# Reading the interface between a minibinder and a DUF3006 protein

The target is a DUF3006 domain-containing protein from Halobacteria: MPSDGKYTAVVDRFEEDLAVLLLERDGETVDDILLPKPELPESGRHQDAVLYVSVVDGEVRNATYKAEETDQRAERAQSRFDRLSQRPSESETEAGTDSER

The starting design is a 68-residue minibinder: SSMEEYIEKMKEFLRRIINFRGSPEELQELFSLLGNLFPYNRSEMKRVLKENGGDARAAAKELLRRLQ

Structure prediction before any mutation:
Amino acid sequence: MPSDGKYTAVVDRFEEDLAVLLLERDGETVDDILLPKPELPESGRHQDAVLYVSVVDGEVRNATYKAEETDQRAERAQSRFDRLSQRPSESETEAGTDSER
Amino acid sequence: SSMEEYIEKMKEFLRRIINFRGSPEELQELFSLLGNLFPYNRSEMKRVLKENGGDARAAAKELLRRLQ
Repeated sequence: MPSDGKYTAVVDRFEEDLAVLLLERDGETVDDILLPKPELPESGRHQDAVLYVSVVDGEVRNATYKAEETDQRAERAQSRFDRLSQRPSESETEAGTDSER
Repeated sequence: SSMEEYIEKMKEFLRRIINFRGSPEELQELFSLLGNLFPYNRSEMKRVLKENGGDARAAAKELLRRLQ
């Protein structure tokens, strides 16, 4: 059960008409909570949406969609995966002649 | 459909993990990013990782096998 307070929340998934929100503090997921999809702001009704939420008595009382943070996180996650997993990154020189063979 | 695109992207990323040749720490980071990128499958990914003793490459191979 999440404590009362304010959290950054991320929409993890939808199960029918319920959103599963992961609640964060200090950059870590500390709990989750269910919220009916219509109670989300319309712009935040998608996976990976970042919201600021207020929780009182185990319920979400307020949810504000954070568009810039949503976009930044999506960019960081995708970029990190791409750079780490498949390309000689811009920080690697294998695509050029820097490394001896 | 968007479901088909989601699944095909997940297969692509699993293949990247399977073929990854960096450090074990980087491999674990890649696997954890999968859960952020494919939230519908997060619970299954955690379970398969545990079943494979924390071996992210082995877990990715099993997840890919289930999708094919």

The site centres on a target helix bearing nonpolar A77, F81 and L84 among polar Q78, R80, D82 and S85. The binder's first two helices meet this surface, while its third reaches D12 on a target strand.

All structures and outcomes here are computed, with each swap's effect inferred from a modelled interface rather than measured. Swaps are always in the binder, and each variant is compared with the parent sequence, meaning the best design so far.

## The target helix and its surroundings

Tell me if K to V at position 9, with L to A at position 34, compromises predicted binding.

Prediction: Yes, binding is compromised. In the parent sequence, K9 hydrogen-bonds to target Q78 and L34 rests against target F81, whereas the variant cannot be placed reliably. Valine cannot make that bond and alanine has less reach, so either swap could be responsible.

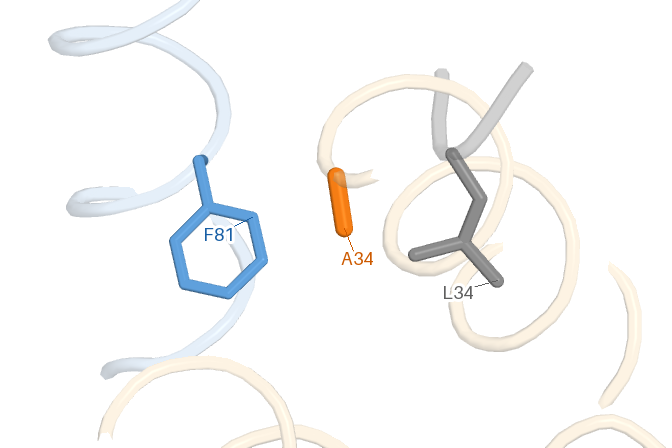
L to A at position 34 beside target F81, with the old side chain gray, the new one orange and the target blue. The close-ups each come from a single predicted structure, whose polar contacts are dashed; the description keeps to bonds found in a majority of the models.

True or false: K to T at position 9, with R to Y at position 42, strengthens predicted binding.

Prediction: False; binding gets weaker. No dependable arrangement emerges. The swaps remove both the lysine that bonds to target Q78 and the positive charge that pairs with target D12, and their effects cannot be separated.

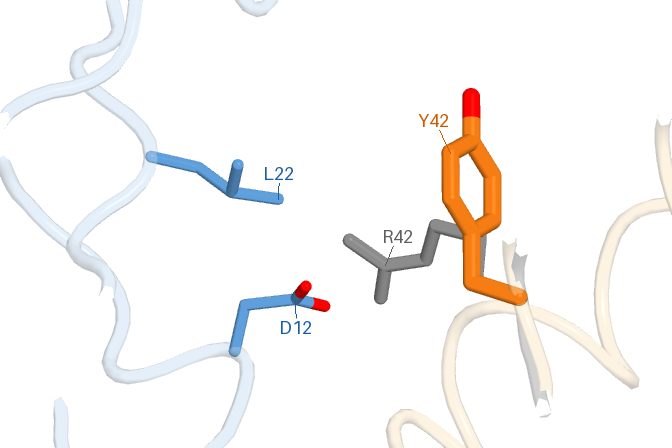
R to Y at position 42, overlaid on the parent's pose, with target D12 and L22.

Does the variant with F to M at position 20 hold the target more tightly in the model?

Prediction: Seemingly not; its grip loosens. Binder F20 lies in a loop against target S85. Flexible methionine may replace the rigid ring poorly, though the variant's placement is too uncertain to tell.

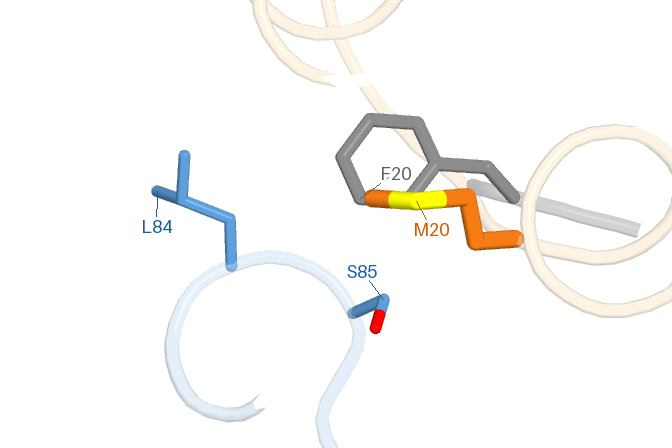
F to M at position 20, with target L84 and S85.

Tell me if T in place of L at position 30 compromises modelled binding.

Prediction: Yes, binding suffers. From the binder's second helix, L30 touches target F81, L84 and S85. Shorter, more polar threonine probably covers this largely greasy patch less well, and the variant finds no clear position on the target.

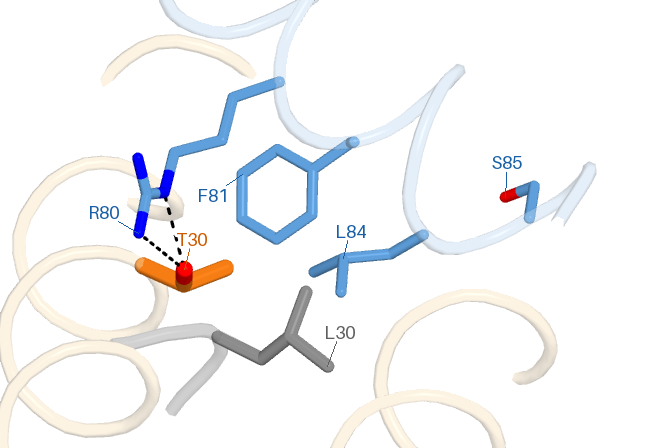
L to T at position 30, with target R80, F81, L84 and S85.

True or false: F to A at position 13 strengthens predicted binding.

Prediction: True, binding improves greatly. In the binder's first helix, F13 contacts target Q78 and F81, while alanine touches only F81. Binder K9 loses its hydrogen bond to target Q78, and the backbone of binder P39 gains one to target Q47. Removing the ring may let the binder settle differently. This variant becomes the parent sequence.

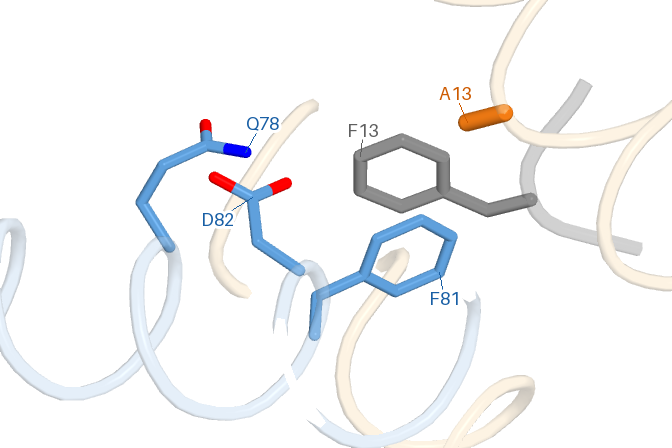
F to A at position 13, with target Q78, F81 and D82.

## In and around the binder's third helix

Is the variant with K to R at position 46 expected to hold on more tightly?

Prediction: Seemingly yes. The lysine has no consistent partner, but arginine forms a salt bridge with target D12. Its broad charged tip suits a carboxylate, apparently outweighing the nearby positive charge of target R13. The swap is carried forward.

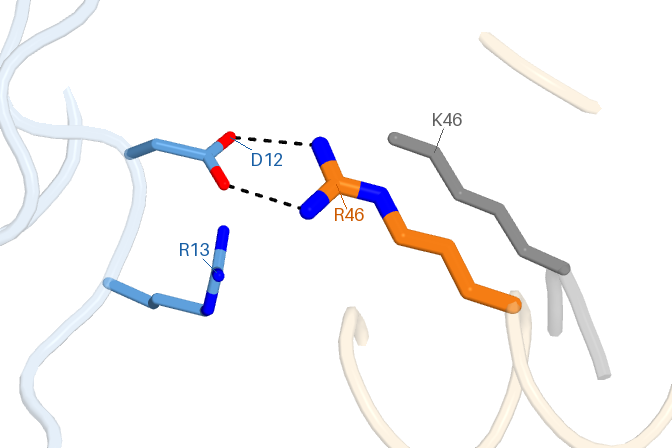
K to R at position 46, with target D12 and R13.

Tell me if N to K at position 36, with S to Q at position 43, compromises predicted binding.

Prediction: It doesn't; it strengthens it. Binder position 36 touches target A77 before and after. At position 43, serine only grazes target R13, whereas the longer glutamine lies against it. That may help, although neither swap is tested alone. Both join the parent sequence.

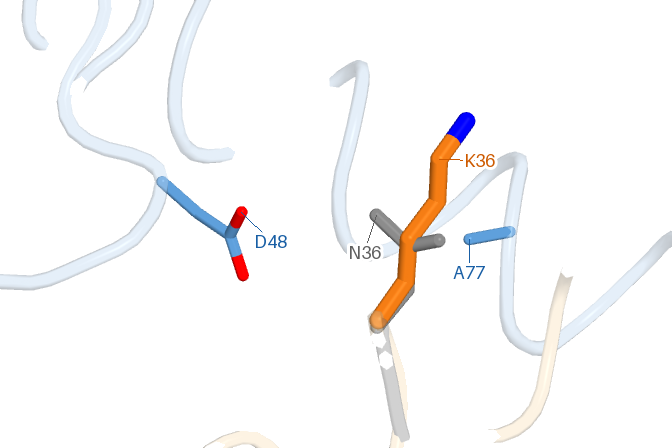
N to K at position 36, with target D48 and A77.

True or false: Q to W at position 43 strengthens modelled binding.

Prediction: False; binding gets much weaker. Tryptophan hardly meets target R13, suggesting that its bulky ring cannot lie where flexible glutamine does. A salt bridge gained between binder R16 and target D82 does not compensate.

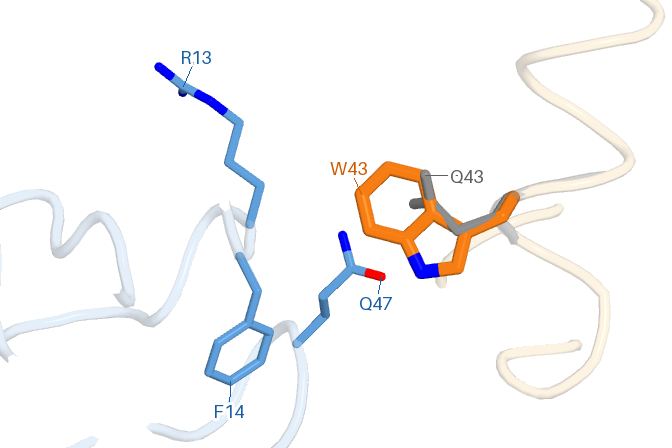
Q to W at position 43, with the parent overlaid on the new pose, and target R13, F14 and Q47.

Does the variant with L to K at position 33 and Q to I at position 43 have a tighter predicted hold?

Prediction: Seemingly not; its grip loosens sharply. Binder L33 sits among target A77, R80 and F81, and binder Q43 against target R13, but the variant has no trustworthy placement. Burying a lysine's charge could be costly, and isoleucine may contribute too.

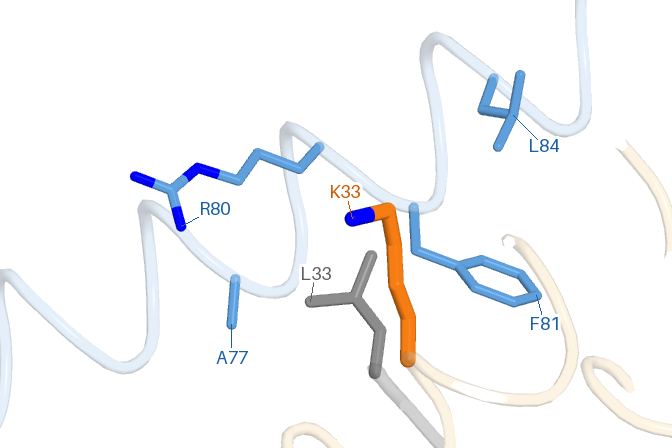
L to K at position 33, with target A77, R80, F81 and L84.

Tell me if P to S at position 39 compromises predicted binding.

Prediction: No, binding is intact and about the same. Either loop residue touches target Q47 and hydrogen-bonds to it through the backbone, which may explain the tolerance. The parent sequence keeps proline.

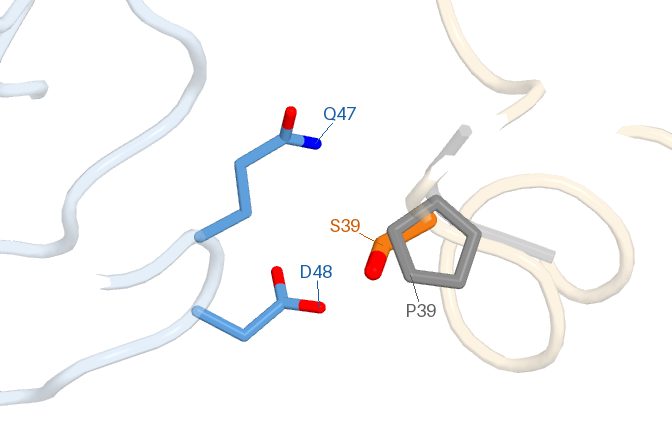
P to S at position 39, with target Q47 and D48.

## Across the helix and strand patches

True or false: A to R at position 13, with E to Q at position 26, strengthens predicted binding.

Prediction: False; binding gets far weaker. The parent sequence sets A13 against target F81 and E26 against target L84, while the variant's arrangement is uncertain. Long, charged arginine may fit poorly beside F81, but the loss of charge at position 26 could also matter.

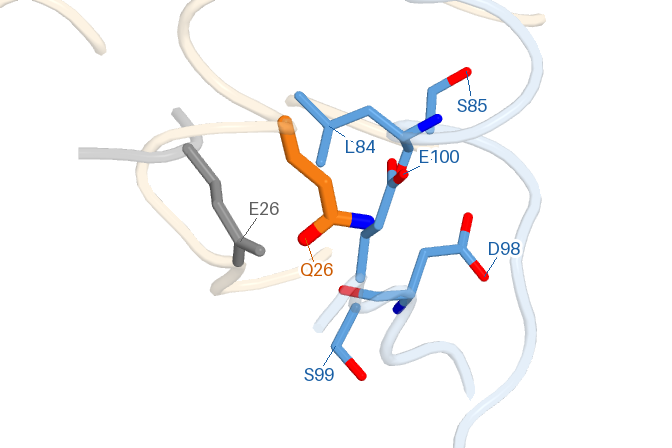
E to Q at position 26, overlaid on the parent's pose, with target residues including L84 and S85.

Does the variant with R to L at position 42 hold on more tightly in the model?

Prediction: Seemingly not; its grip loosens greatly. Binder R42 forms salt bridges with target D12 and D48 and hydrogen-bonds to the D12 backbone. Leucine can do none of this and instead touches target Q47. The binder shifts, losing the P39 hydrogen bond, the Q43 contact and the R46 salt bridge, which suggests that R42 anchors this region.

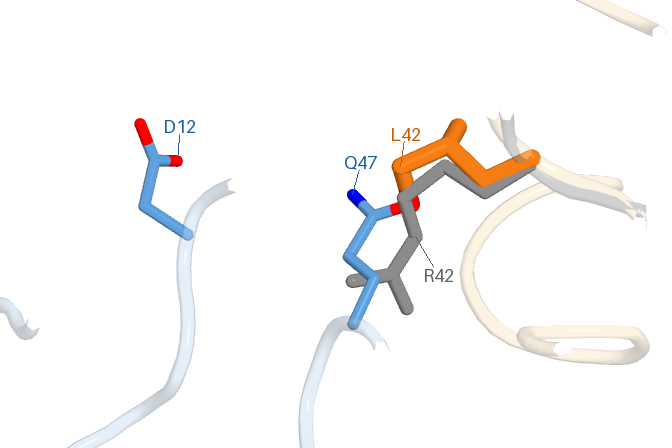
R to L at position 42, with the parent overlaid on the new pose, and target D12 and Q47.

Tell me if A to L at position 13 compromises predicted binding.

Prediction: Yes, severely. Leucine still touches target F81, binder K9 regains its bond to target Q78, and binder R16 adds contacts with target F81 and D82. These contacts do not explain the decline.

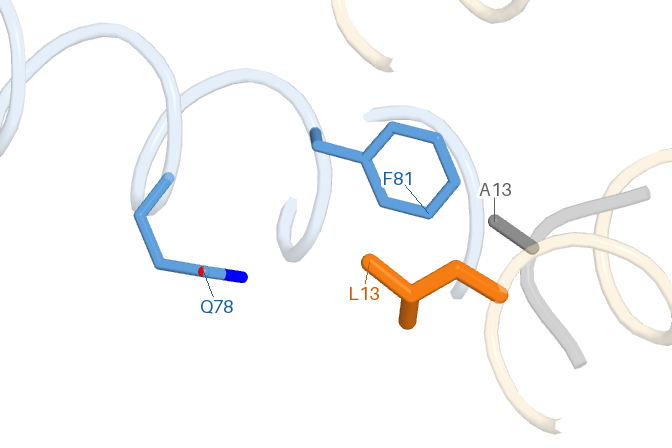
A to L at position 13, with target Q78 and F81.

True or false: R to N at position 21 strengthens modelled binding.

Prediction: False; binding is essentially unchanged. Neither residue in this binder loop makes lasting contact with the target, and arginine stays.

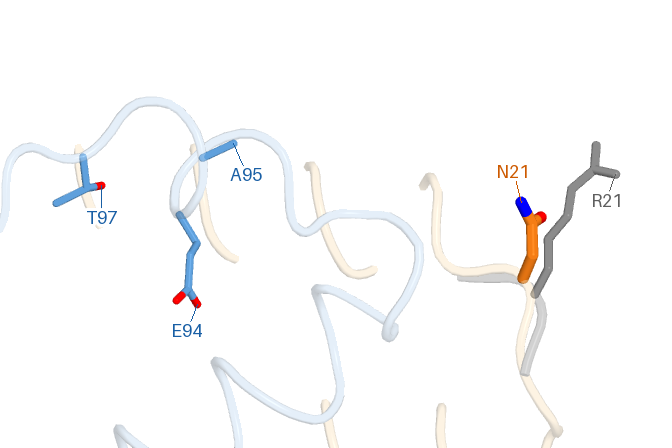
R to N at position 21, with target E94, A95 and T97.

## Around target F81

Is the variant with A to Y at position 13 and A to E at position 58 expected to hold on more tightly?

Prediction: Seemingly not; its grip stays similar. Tyrosine keeps the contact with target F81 and hydrogen-bonds to target Q78 and D82, while binder K9 and R16 also gain polar contacts. Position 58, in the fourth helix, has no steady partner either way. The new bonds may offset tyrosine's bulk, so size alone seems an incomplete rule for position 13. Neither swap is kept.

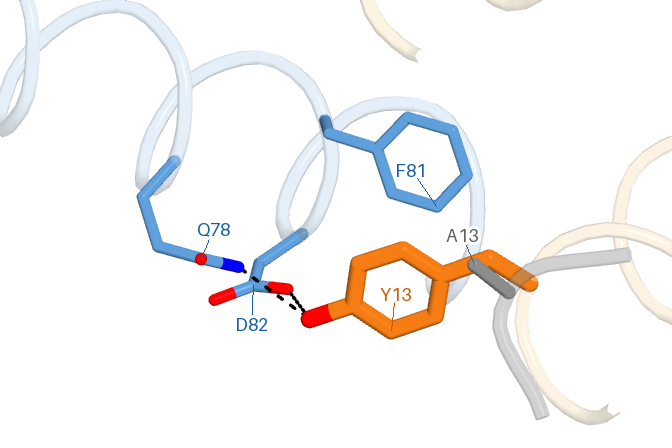
A to Y at position 13, with target Q78, F81 and D82.

Tell me if L to E at position 33 compromises predicted binding.

Prediction: Yes, by a wide margin. Glutamate retains contact with target R80 and F81 but loses A77, and binder E26 parts from target L84. A charged group seems ill suited to this mostly nonpolar spot, even with R80 nearby.

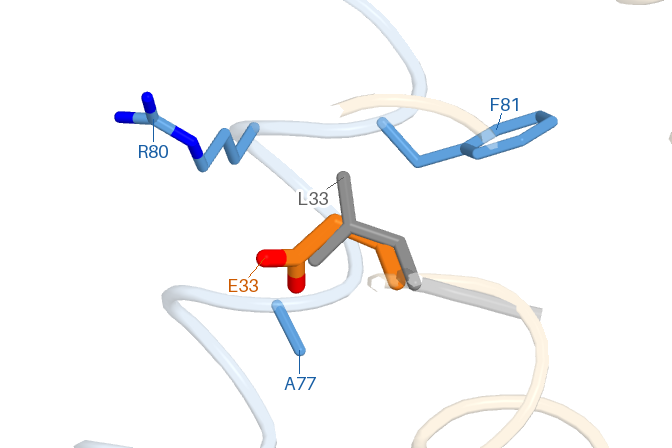
L to E at position 33, with target A77, R80 and F81.

True or false: L to I at position 30 strengthens predicted binding.

Prediction: False; binding gets weaker. Isoleucine touches the same target residues, F81, L84 and S85, but binder E26 loses its contact with L84. Like threonine, isoleucine branches next to the backbone, so shape may matter as well as hydrophobicity.

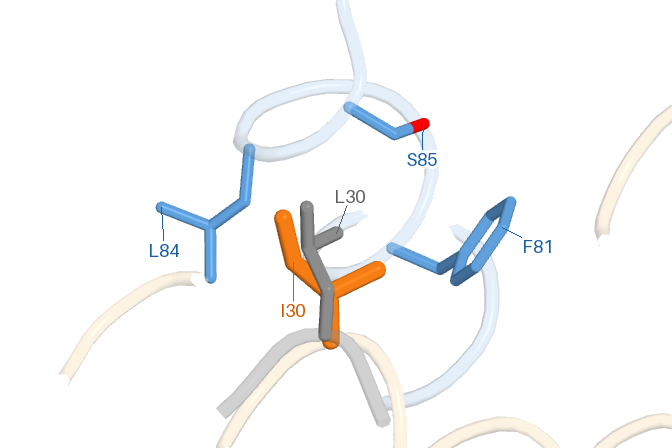
L to I at position 30, with target F81, L84 and S85.

## The whole interface

The best design, predicted to bind far better than the start, combines F to A at position 13, N to K at position 36, S to Q at position 43 and K to R at position 46.

Its sequence is: SSMEEYIEKMKEALRRIINFRGSPEELQELFSLLGKLFPYNRQEMRRVLKENGGDARAAAKELLRRLQ

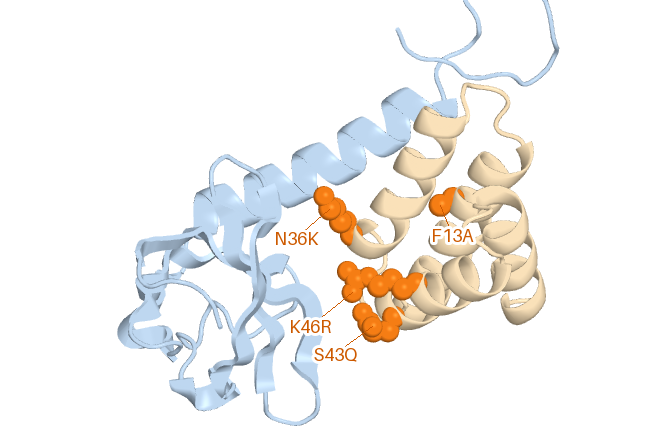
The final complex, with the target pale blue, the binder pale orange and side chains that differ from the start as orange spheres.

At the target helix, the predictions favor a nonpolar surface around F81, supplied by binder A13, I17, L30, L33, L34 and L37. They prefer leucine to threonine or isoleucine at position 30, and disfavor charge at position 33. At position 13, alanine fares far better than phenylalanine or leucine, although hydrogen-bonding tyrosine appears tolerated in a paired swap.

At the target strands, the predictions favor binder arginines at positions 42 and 46, both pairing with target D12 and the first also with D48. Binder Q43 lies against target R13, and the backbone at position 39 bonds to target Q47. Here they favor long, flexible, polar side chains, and argue against leucine at position 42 or tryptophan at position 43.